# Designing a nanobody for a helical face of a Pantoea protein

The surface this nanobody covers is formed by helices of the crAss001_48 related protein from Pantoea, and it mixes hydrophobic side chains with polar and charged ones. All structures here are models, and every effect on binding comes from a calculation rather than an experiment.

Target sequence: MPNKEIPAHIQRMHEESNELNDKIVKLETFILRNPFFKGLDENKQRLMRQQHDAMQTYSTILSERISLESLA

Starting nanobody: QVQLQESGGGLVQAGGSLRLSCAASGYTFSILREGWYRQAPGKEREFVAAINSGGNTVYADSVKGRFTISRDNAKNTVYLQMNSLKPEDTAVYYCAAVSRGRGLSDYWGQGTQVTVSS

Backbone model:
Amino acid sequence: MPNKEIPAHIQRMHEESNELNDKIVKLETFILRNPFFKGLDENKQRLMRQQHDAMQTYSTILSERISLESLA
Amino acid sequence: QVQLQESGGGLVQAGGSLRLSCAASGYTFSILREGWYRQAPGKEREFVAAINSGGNTVYADSVKGRFTISRDNAKNTVYLQMNSLKPEDTAVYYCAAVSRGRGLSDYWGQGTQVTVSS
């Protein structure tokens, strides 16, 4: 159960992180396990892999920002 | 290459608990995410839970609040604590890891059976 006393902006950062990581897992699953991915144009495949890389980097940074904000 | 070995499966009554372990071994590239999937008879394999290298967790809606994924980096082991088990949780549970390597690659364990009786 989330702590309802968490400052609103930190709670929003947690929500953002949860949504982002859900999307990362969905994209990752499509790339790795959905047979339609291999049927896509090679440029589309490359861009989706690049998108996954960008989202993963974003997730790492957001996690660090949450940790920093939570030290207060 | 990464080798994944699951343990902790078995038979349990509804409402009970089990803890699955996934020990990783071998020489590896950077691992982005480790997690659990399950496959019930006659169904497609489905996502259960995952944890990334930064500790962020993701859960399928069907297991939120009942299952907890965690990692012990010193032992290279990922755990799935399964509480309040239901007959619909019956499945073969597979440990998986996702590597950044050249593009995305995944590695799978052989699976461990979890059976929840009513």
């Amino acid at each position: 159960m989330p702590n309802k006393e968490i400052p609103a902006h930190i709670q929003r950062m947690h929500e953002e992180s949860n949504e982002l990581n859900d999307k990362i897992v969905k994209l990752e699953t499509f790339i790795l396990r959905n047979p339609f991915f291999k049927g896509l144009d090679e440029n589309k495949q490359r861009l989706m892999r690049q998108q996954h890389d960008a989202m993963q980097t974003y997730s790492t940074i957001l996690s660090e920002r949450i940790s920093l904000e939570s030290l207060a | 290459q990464v080798q994944l070995q699951e343990s902790g499966g078995g038979l349990v009554q509804a409402g009970g608990s089990l803890r699955l372990s996934c020990a990783a071994s071998g020489y590896t590239f950077s691992i982005l995410r480790e997690g659990w999937y399950r496959q019930a008879p006659g169904k497609e394999r489905e996502f259960v839970a995952a944890i990334n290298s930064g500790g962020n967790t993701v859960y399928a809606d069907s297991v939120k609040g009942r299952f907890t994924i965690s990692r012990d980096n010193a032992k290279n082991t990922v755990y799935l604590q399964m509480n309040s088990l239901k007959p619909e949780d019956t499945a073969v549970y597979y440990c998986a890891a996702v590597s950044r390597g050249r593009g995305l690659s995944d590695y799978w364990g052989q699976g461990t059976q979890v059976t929840v009786s009513s």

Numbering runs sequentially along each chain and follows no antibody scheme. Both chains start with an L32 and an R33, so watch which is meant.

In the starting model, the binder's R33 in CDR1 reaches target V25, E28 and Q56. CDR2 lies near target N21, while CDR3 brings V98, L104 and D106 against target L32. Framework residues Y37 and W108 meet target R33, and F47 meets target V25.

Each round makes swaps in the binder and compares the result with the baseline, the best design so far.

## Across the three loops

Q: In round 1, what's the predicted binding outcome of R33L with R100D?

A: A large reduction, and the model cannot place the binder reliably. The binder's R33 normally lies against target V25 and E28, forms a salt bridge with E28 and hydrogen-bonds to Q56. Leucine can make neither polar link. In CDR3, D100 could also put negative charge near target D53. Either swap may be responsible, and neither is kept.

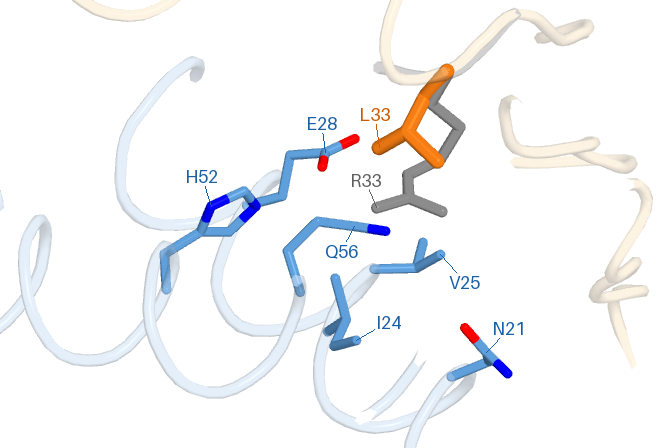
Binder R33L is laid onto the baseline pose near target V25, E28 and Q56, with the old side chain gray, the new one orange and target residues blue. Throughout, dashed lines are the polar contacts of just the one model drawn; the discussion ignores those that don't recur across predictions.

Q: In round 2, is there any binding benefit from L32E with G54V?

A: Yes, a predicted benefit, and this pair enters the baseline. Binder position 32 goes from resting against target Q56 to merely grazing it, while position 54 in CDR2 only brushes target S63 before and after. Elsewhere, binder Y37 gains a hydrogen bond to target T29, and binder N56 trades its bond to target S17 for one to S59. The gain may reflect subtle reseating, since the swapped residues' own contacts don't explain it.

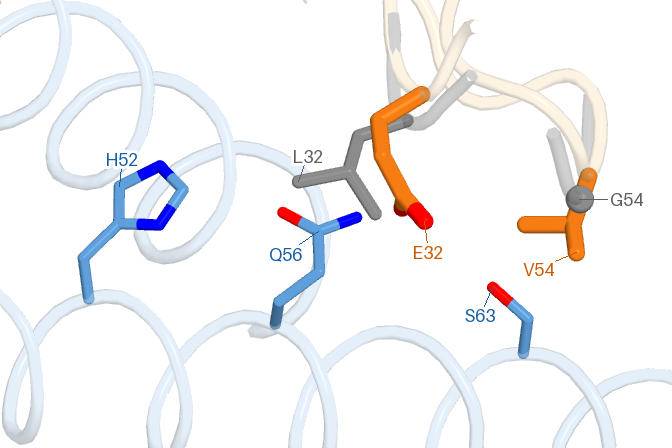
Binder L32E and G54V appear with target H52, Q56 and S63.

Q: In round 3, what consequence do V58F and D106E have for binding?

A: Predicted binding becomes much weaker, with no dependable pose. Binder V58 sits against target N21, D22 and V25, where a phenyl ring may be too bulky. Binder D106 rests on target L32, and glutamate keeps its charge but lengthens its reach. Either change could spoil a close fit, and the baseline stands.

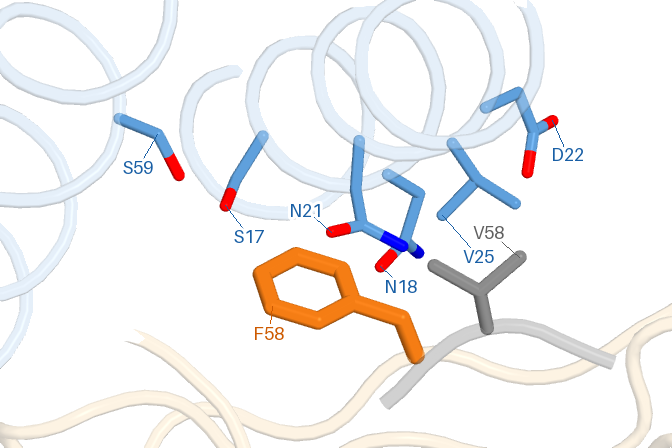
Binder V58F is shown beside target N21, D22 and V25.

Q: In round 4, how does modelled binding fare with V54I and D106P?

A: It falls sharply, so both swaps are dropped. Binder I54 makes fuller contact with target S63, and P106 still meets target L32, but the pose shifts. Despite some new contacts, the binder's R33 loses its packing against target V25 and E28, and N56 bonds to target S17 again instead of S59. Proline's rigid backbone may reshape CDR3, though isoleucine could also contribute.

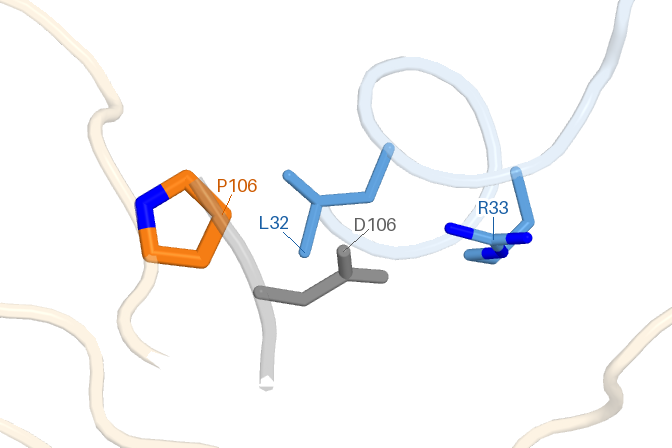
Binder D106P is drawn with target L32 and R33.

Q: In round 5, do S53N and S99A offer any binding benefit?

A: No benefit and no harm are predicted. Neither binder position, 53 in CDR2 or 99 in CDR3, keeps a lasting contact with the target before or after, which probably explains the indifference. The baseline is unchanged.

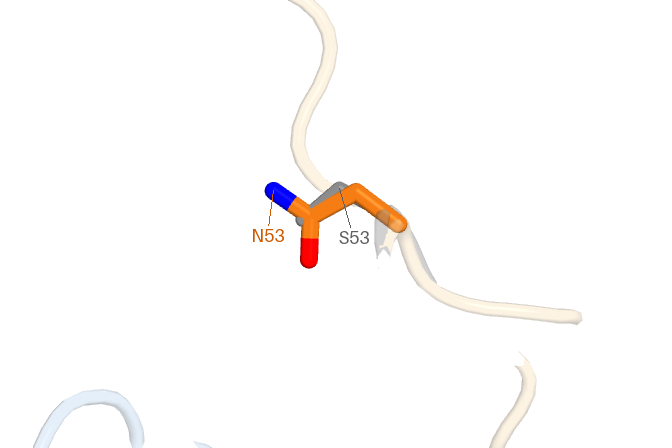
Binder S53N is shown, with no target residue close enough to draw.

## Around target E28, L32 and H52

Q: In round 6, what do R33Y and L104G do to binding?

A: It is predicted to become far weaker, and no clear pose emerges. Tyrosine at binder position 33 can hydrogen-bond but has no positive charge for target E28. Glycine at 104 removes the side chain that lies against target L32 and H52. Both losses plausibly matter, and the pair is discarded.

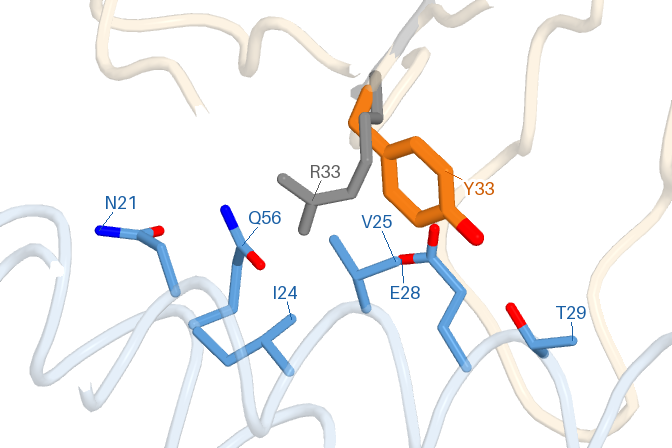
Binder R33Y is overlaid on the baseline pose near target V25, E28 and Q56.

Q: In round 7, what's the computed outcome of V98K with L104F?

A: A steep reduction in binding, leaving the binder's placement uncertain. Binder V98 fits against target E28 and L32. Lysine might pair with E28, but it is a long, charged replacement for a compact hydrophobic group. F104 stays hydrophobic but is broader and stiffer than leucine. Crowding near target L32 is a possible cause, and neither swap stays.

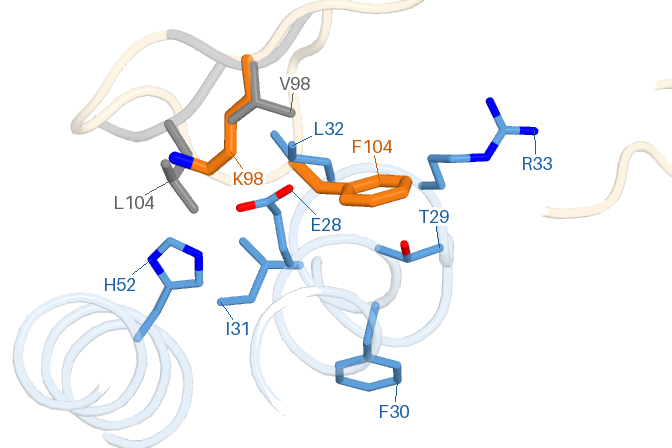
Binder L104F and V98K are laid onto the baseline pose around target E28, I31, L32 and H52.

Q: In round 8, is there any binding benefit from V54T with L104R?

A: None. The pair is a severe predicted liability, without a trustworthy pose. Threonine resembles valine in shape, and binder position 54 has only slight contact with target S63. Suspicion therefore falls more on R104, which would bring charge to the spot leucine occupies beside target L32 and H52. The baseline holds.

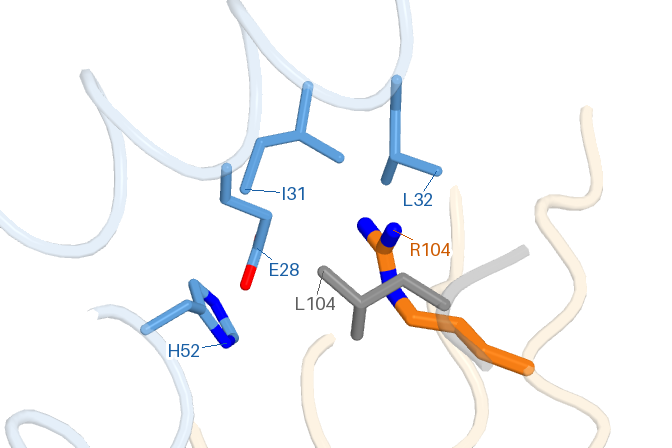
Binder L104R is superposed on the baseline pose beside target I31, L32 and H52.

## Near target Q56 and along CDR3

Q: In round 9, what consequence do N52D and S99A have for binding?

A: Predicted binding becomes stronger, and both swaps join the baseline. In CDR2, N52 only skims target N21 and S59, whereas D52 hydrogen-bonds to target Q56. A carboxylate is a good acceptor for glutamine's amide hydrogens. Binder R100 also settles against target D53. A99 has no lasting target contact and was part of the neutral pair in round 5, so D52 is the likelier contributor, though it is not tested alone.

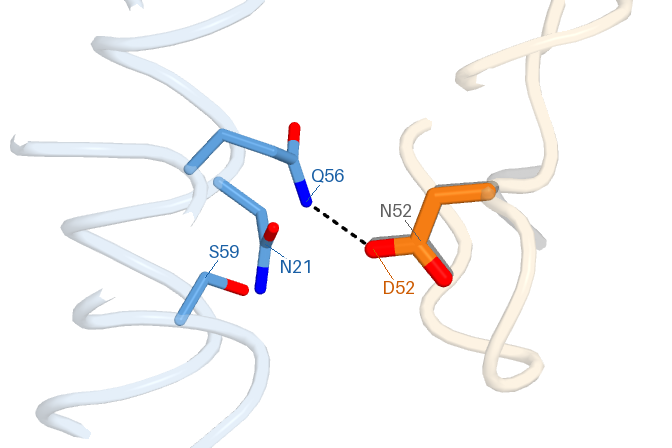
Binder N52D appears with target N21, Q56 and S59.

Q: In round 10, what's the binding outcome of F29S with S105E?

A: No meaningful shift is predicted. Binder position 29 in CDR1 has no persistent target contact with either side chain, and 105 just brushes target L32 as serine or glutamate. These peripheral sites seem to tolerate the new chemistry, but the swaps are not adopted.

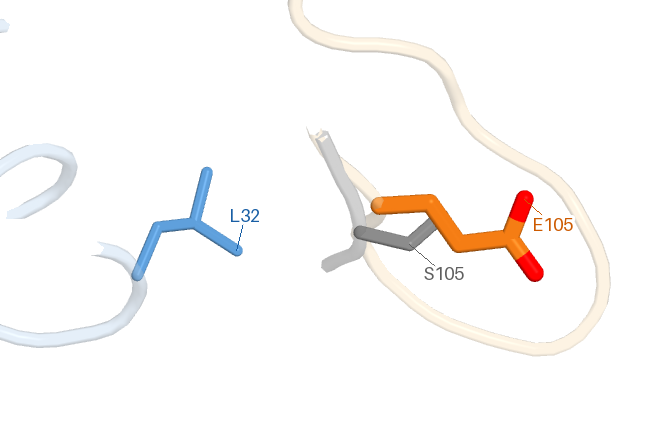
Binder S105E is shown next to target L32.

Q: In round 11, does binding gain anything from G103A with D106F?

A: No, the prediction is a heavy loss, and the pose cannot be pinned down. In this baseline, binder D106 both rests on target L32 and forms a salt bridge with target R33, which phenylalanine cannot do. Binder G103 has only marginal contact with target R49, but alanine could restrict a bend in the loop. Both swaps are set aside.

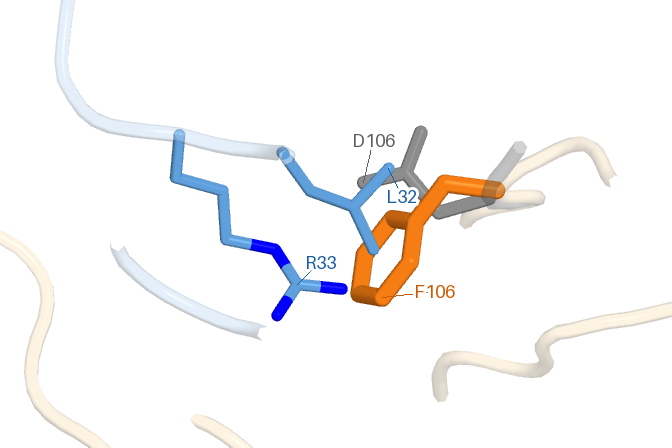
Binder D106F is laid onto the baseline pose beside target L32 and R33.

Q: In round 12, what effect do L104A and S105Y have on binding?

A: Modelled binding becomes far weaker, and the pair is rejected. The nanobody adopts a different pose. Where binder L104 nestles against target I31, L32 and H52, A104 ends up grazing S63, and position 105 moves from the edge of target L32 to that of Q56. Alanine may be too small to anchor the loop, though tyrosine's bulk could also displace it.

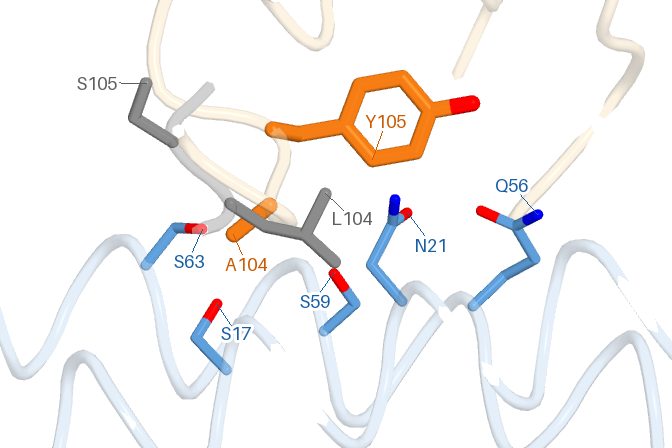
Binder L104A and S105Y are shown near target Q56, S59 and S63, with the old binder laid onto the new pose.

## The polar partners on both helices

Q: In round 13, what's the predicted outcome of E32L with D52N?

A: A large reduction in binding, so the baseline keeps E32 and D52. Both swaps restore starting residues. Binder position 32 lightly touches target H52 and Q56 either way. N52 hydrogen-bonds to target N21 instead of Q56, and binder R100 loses its packing against target D53. This mirrors round 9 and supports a role for D52, without separating it from E32.

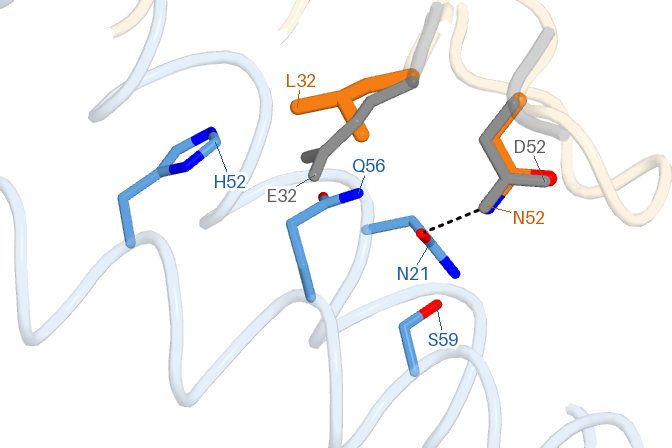
Binder D52N and E32L are drawn with target N21, H52, Q56 and S59.

Q: In round 14, is there any binding benefit from R33H with N56D?

A: None. They are a major liability in the prediction, which finds no convincing pose. Histidine is shorter than arginine and mostly neutral, so binder position 33 probably cannot link target E28 and Q56. Binder N56 lies against target N21 and hydrogen-bonds to S59, and aspartate would replace its donor group with negative charge. Neither swap is retained.

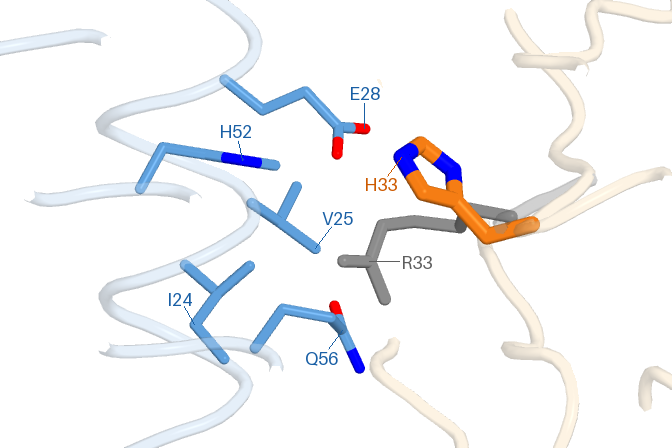
Binder R33H is overlaid on the baseline pose near target V25, E28 and Q56.

Q: In round 15, what consequence do R100Q and D106G have for binding?

A: Predicted binding becomes weaker, and the baseline stays. Binder Q100 offers target D53 a hydrogen bond in place of arginine's salt bridge. G106 loses the bridge to target R33 and scarcely reaches target L32. The binder's R33 also loses its packing against target V25. Giving up both charge pairs is a likely cause.

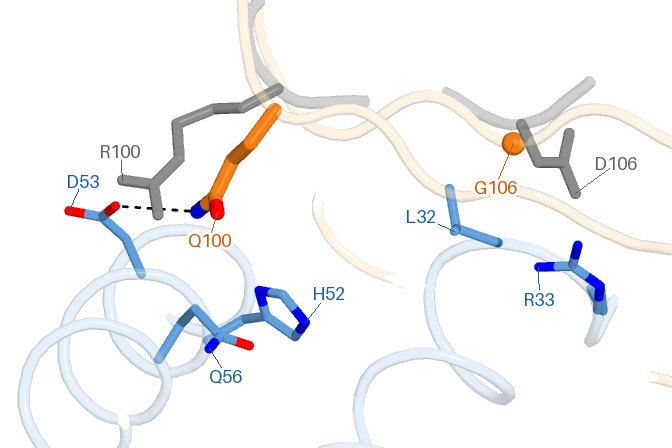
Binder R100Q and D106G appear with target L32, R33 and D53.

Q: In round 16, what's the binding outcome of V58I with D106N?

A: A large predicted reduction, and both swaps are dropped. Binder I58 keeps target N21 and D22 but meets N18 instead of V25. N106 still rests on target L32, but its link to target R33 is now a neutral hydrogen bond. Even these conservative changes appear to cost a hydrophobic contact and a charge pair.

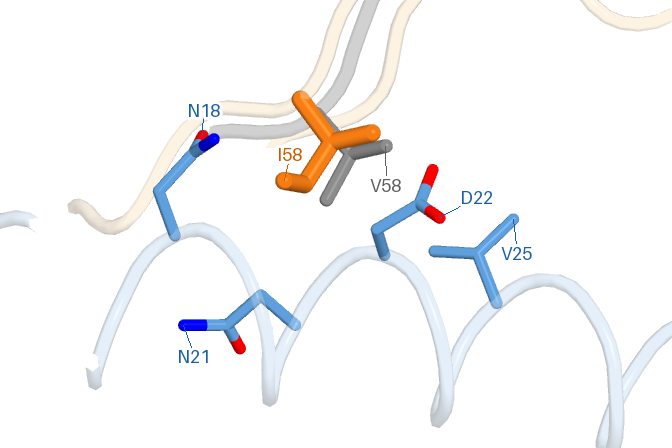
Binder V58I is shown with target N18, N21, D22 and V25.

## What this surface wants

The best design is the baseline from round 9, carrying L32E, N52D, G54V and S99A. It is predicted to bind far better than the start, with moderate confidence in the modelled interface.

Final nanobody: QVQLQESGGGLVQAGGSLRLSCAASGYTFSIEREGWYRQAPGKEREFVAAIDSVGNTVYADSVKGRFTISRDNAKNTVYLQMNSLKPEDTAVYYCAAVARGRGLSDYWGQGTQVTVSS

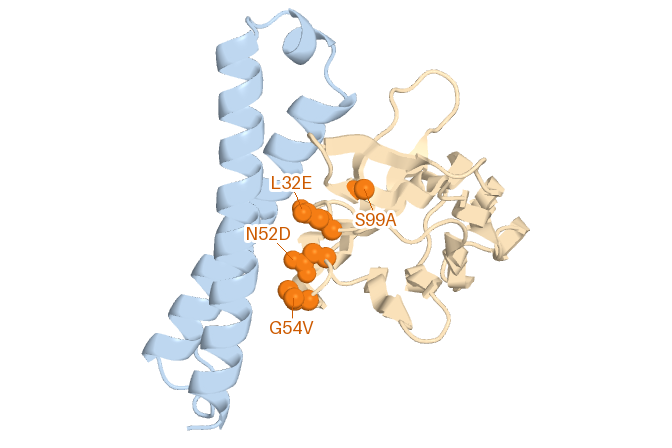
The whole final complex shows the target in pale blue and the binder in pale orange, with side chains that differ from the start as orange spheres.

Because swaps came in pairs, preferences at single positions are inferences. The predictions favor matched charges: binder R33 with target E28, R100 with target D53, and D106 with target R33. They also favor hydrogen bonds from binder R33 and D52 to target Q56, and from N56 to target S59.

For packing, they favor medium-sized aliphatic side chains: binder V58 against target N21, D22 and V25, V98 against E28 and L32, and L104 against I31, L32 and H52. Binder V54 rests on target T60 in the final model, and E32 is worth keeping despite its unclear role. The untested framework residues Y37, F47 and W108 supply aromatic surfaces for target R33 and V25.

Binder positions 29, 53, 99 and 105 look more tolerant of the modest or polar swaps that left the predictions level. The changes to avoid are replacing binder R33, L104 or D106, or enlarging V58 or V98, since every variant that did so is predicted to bind worse.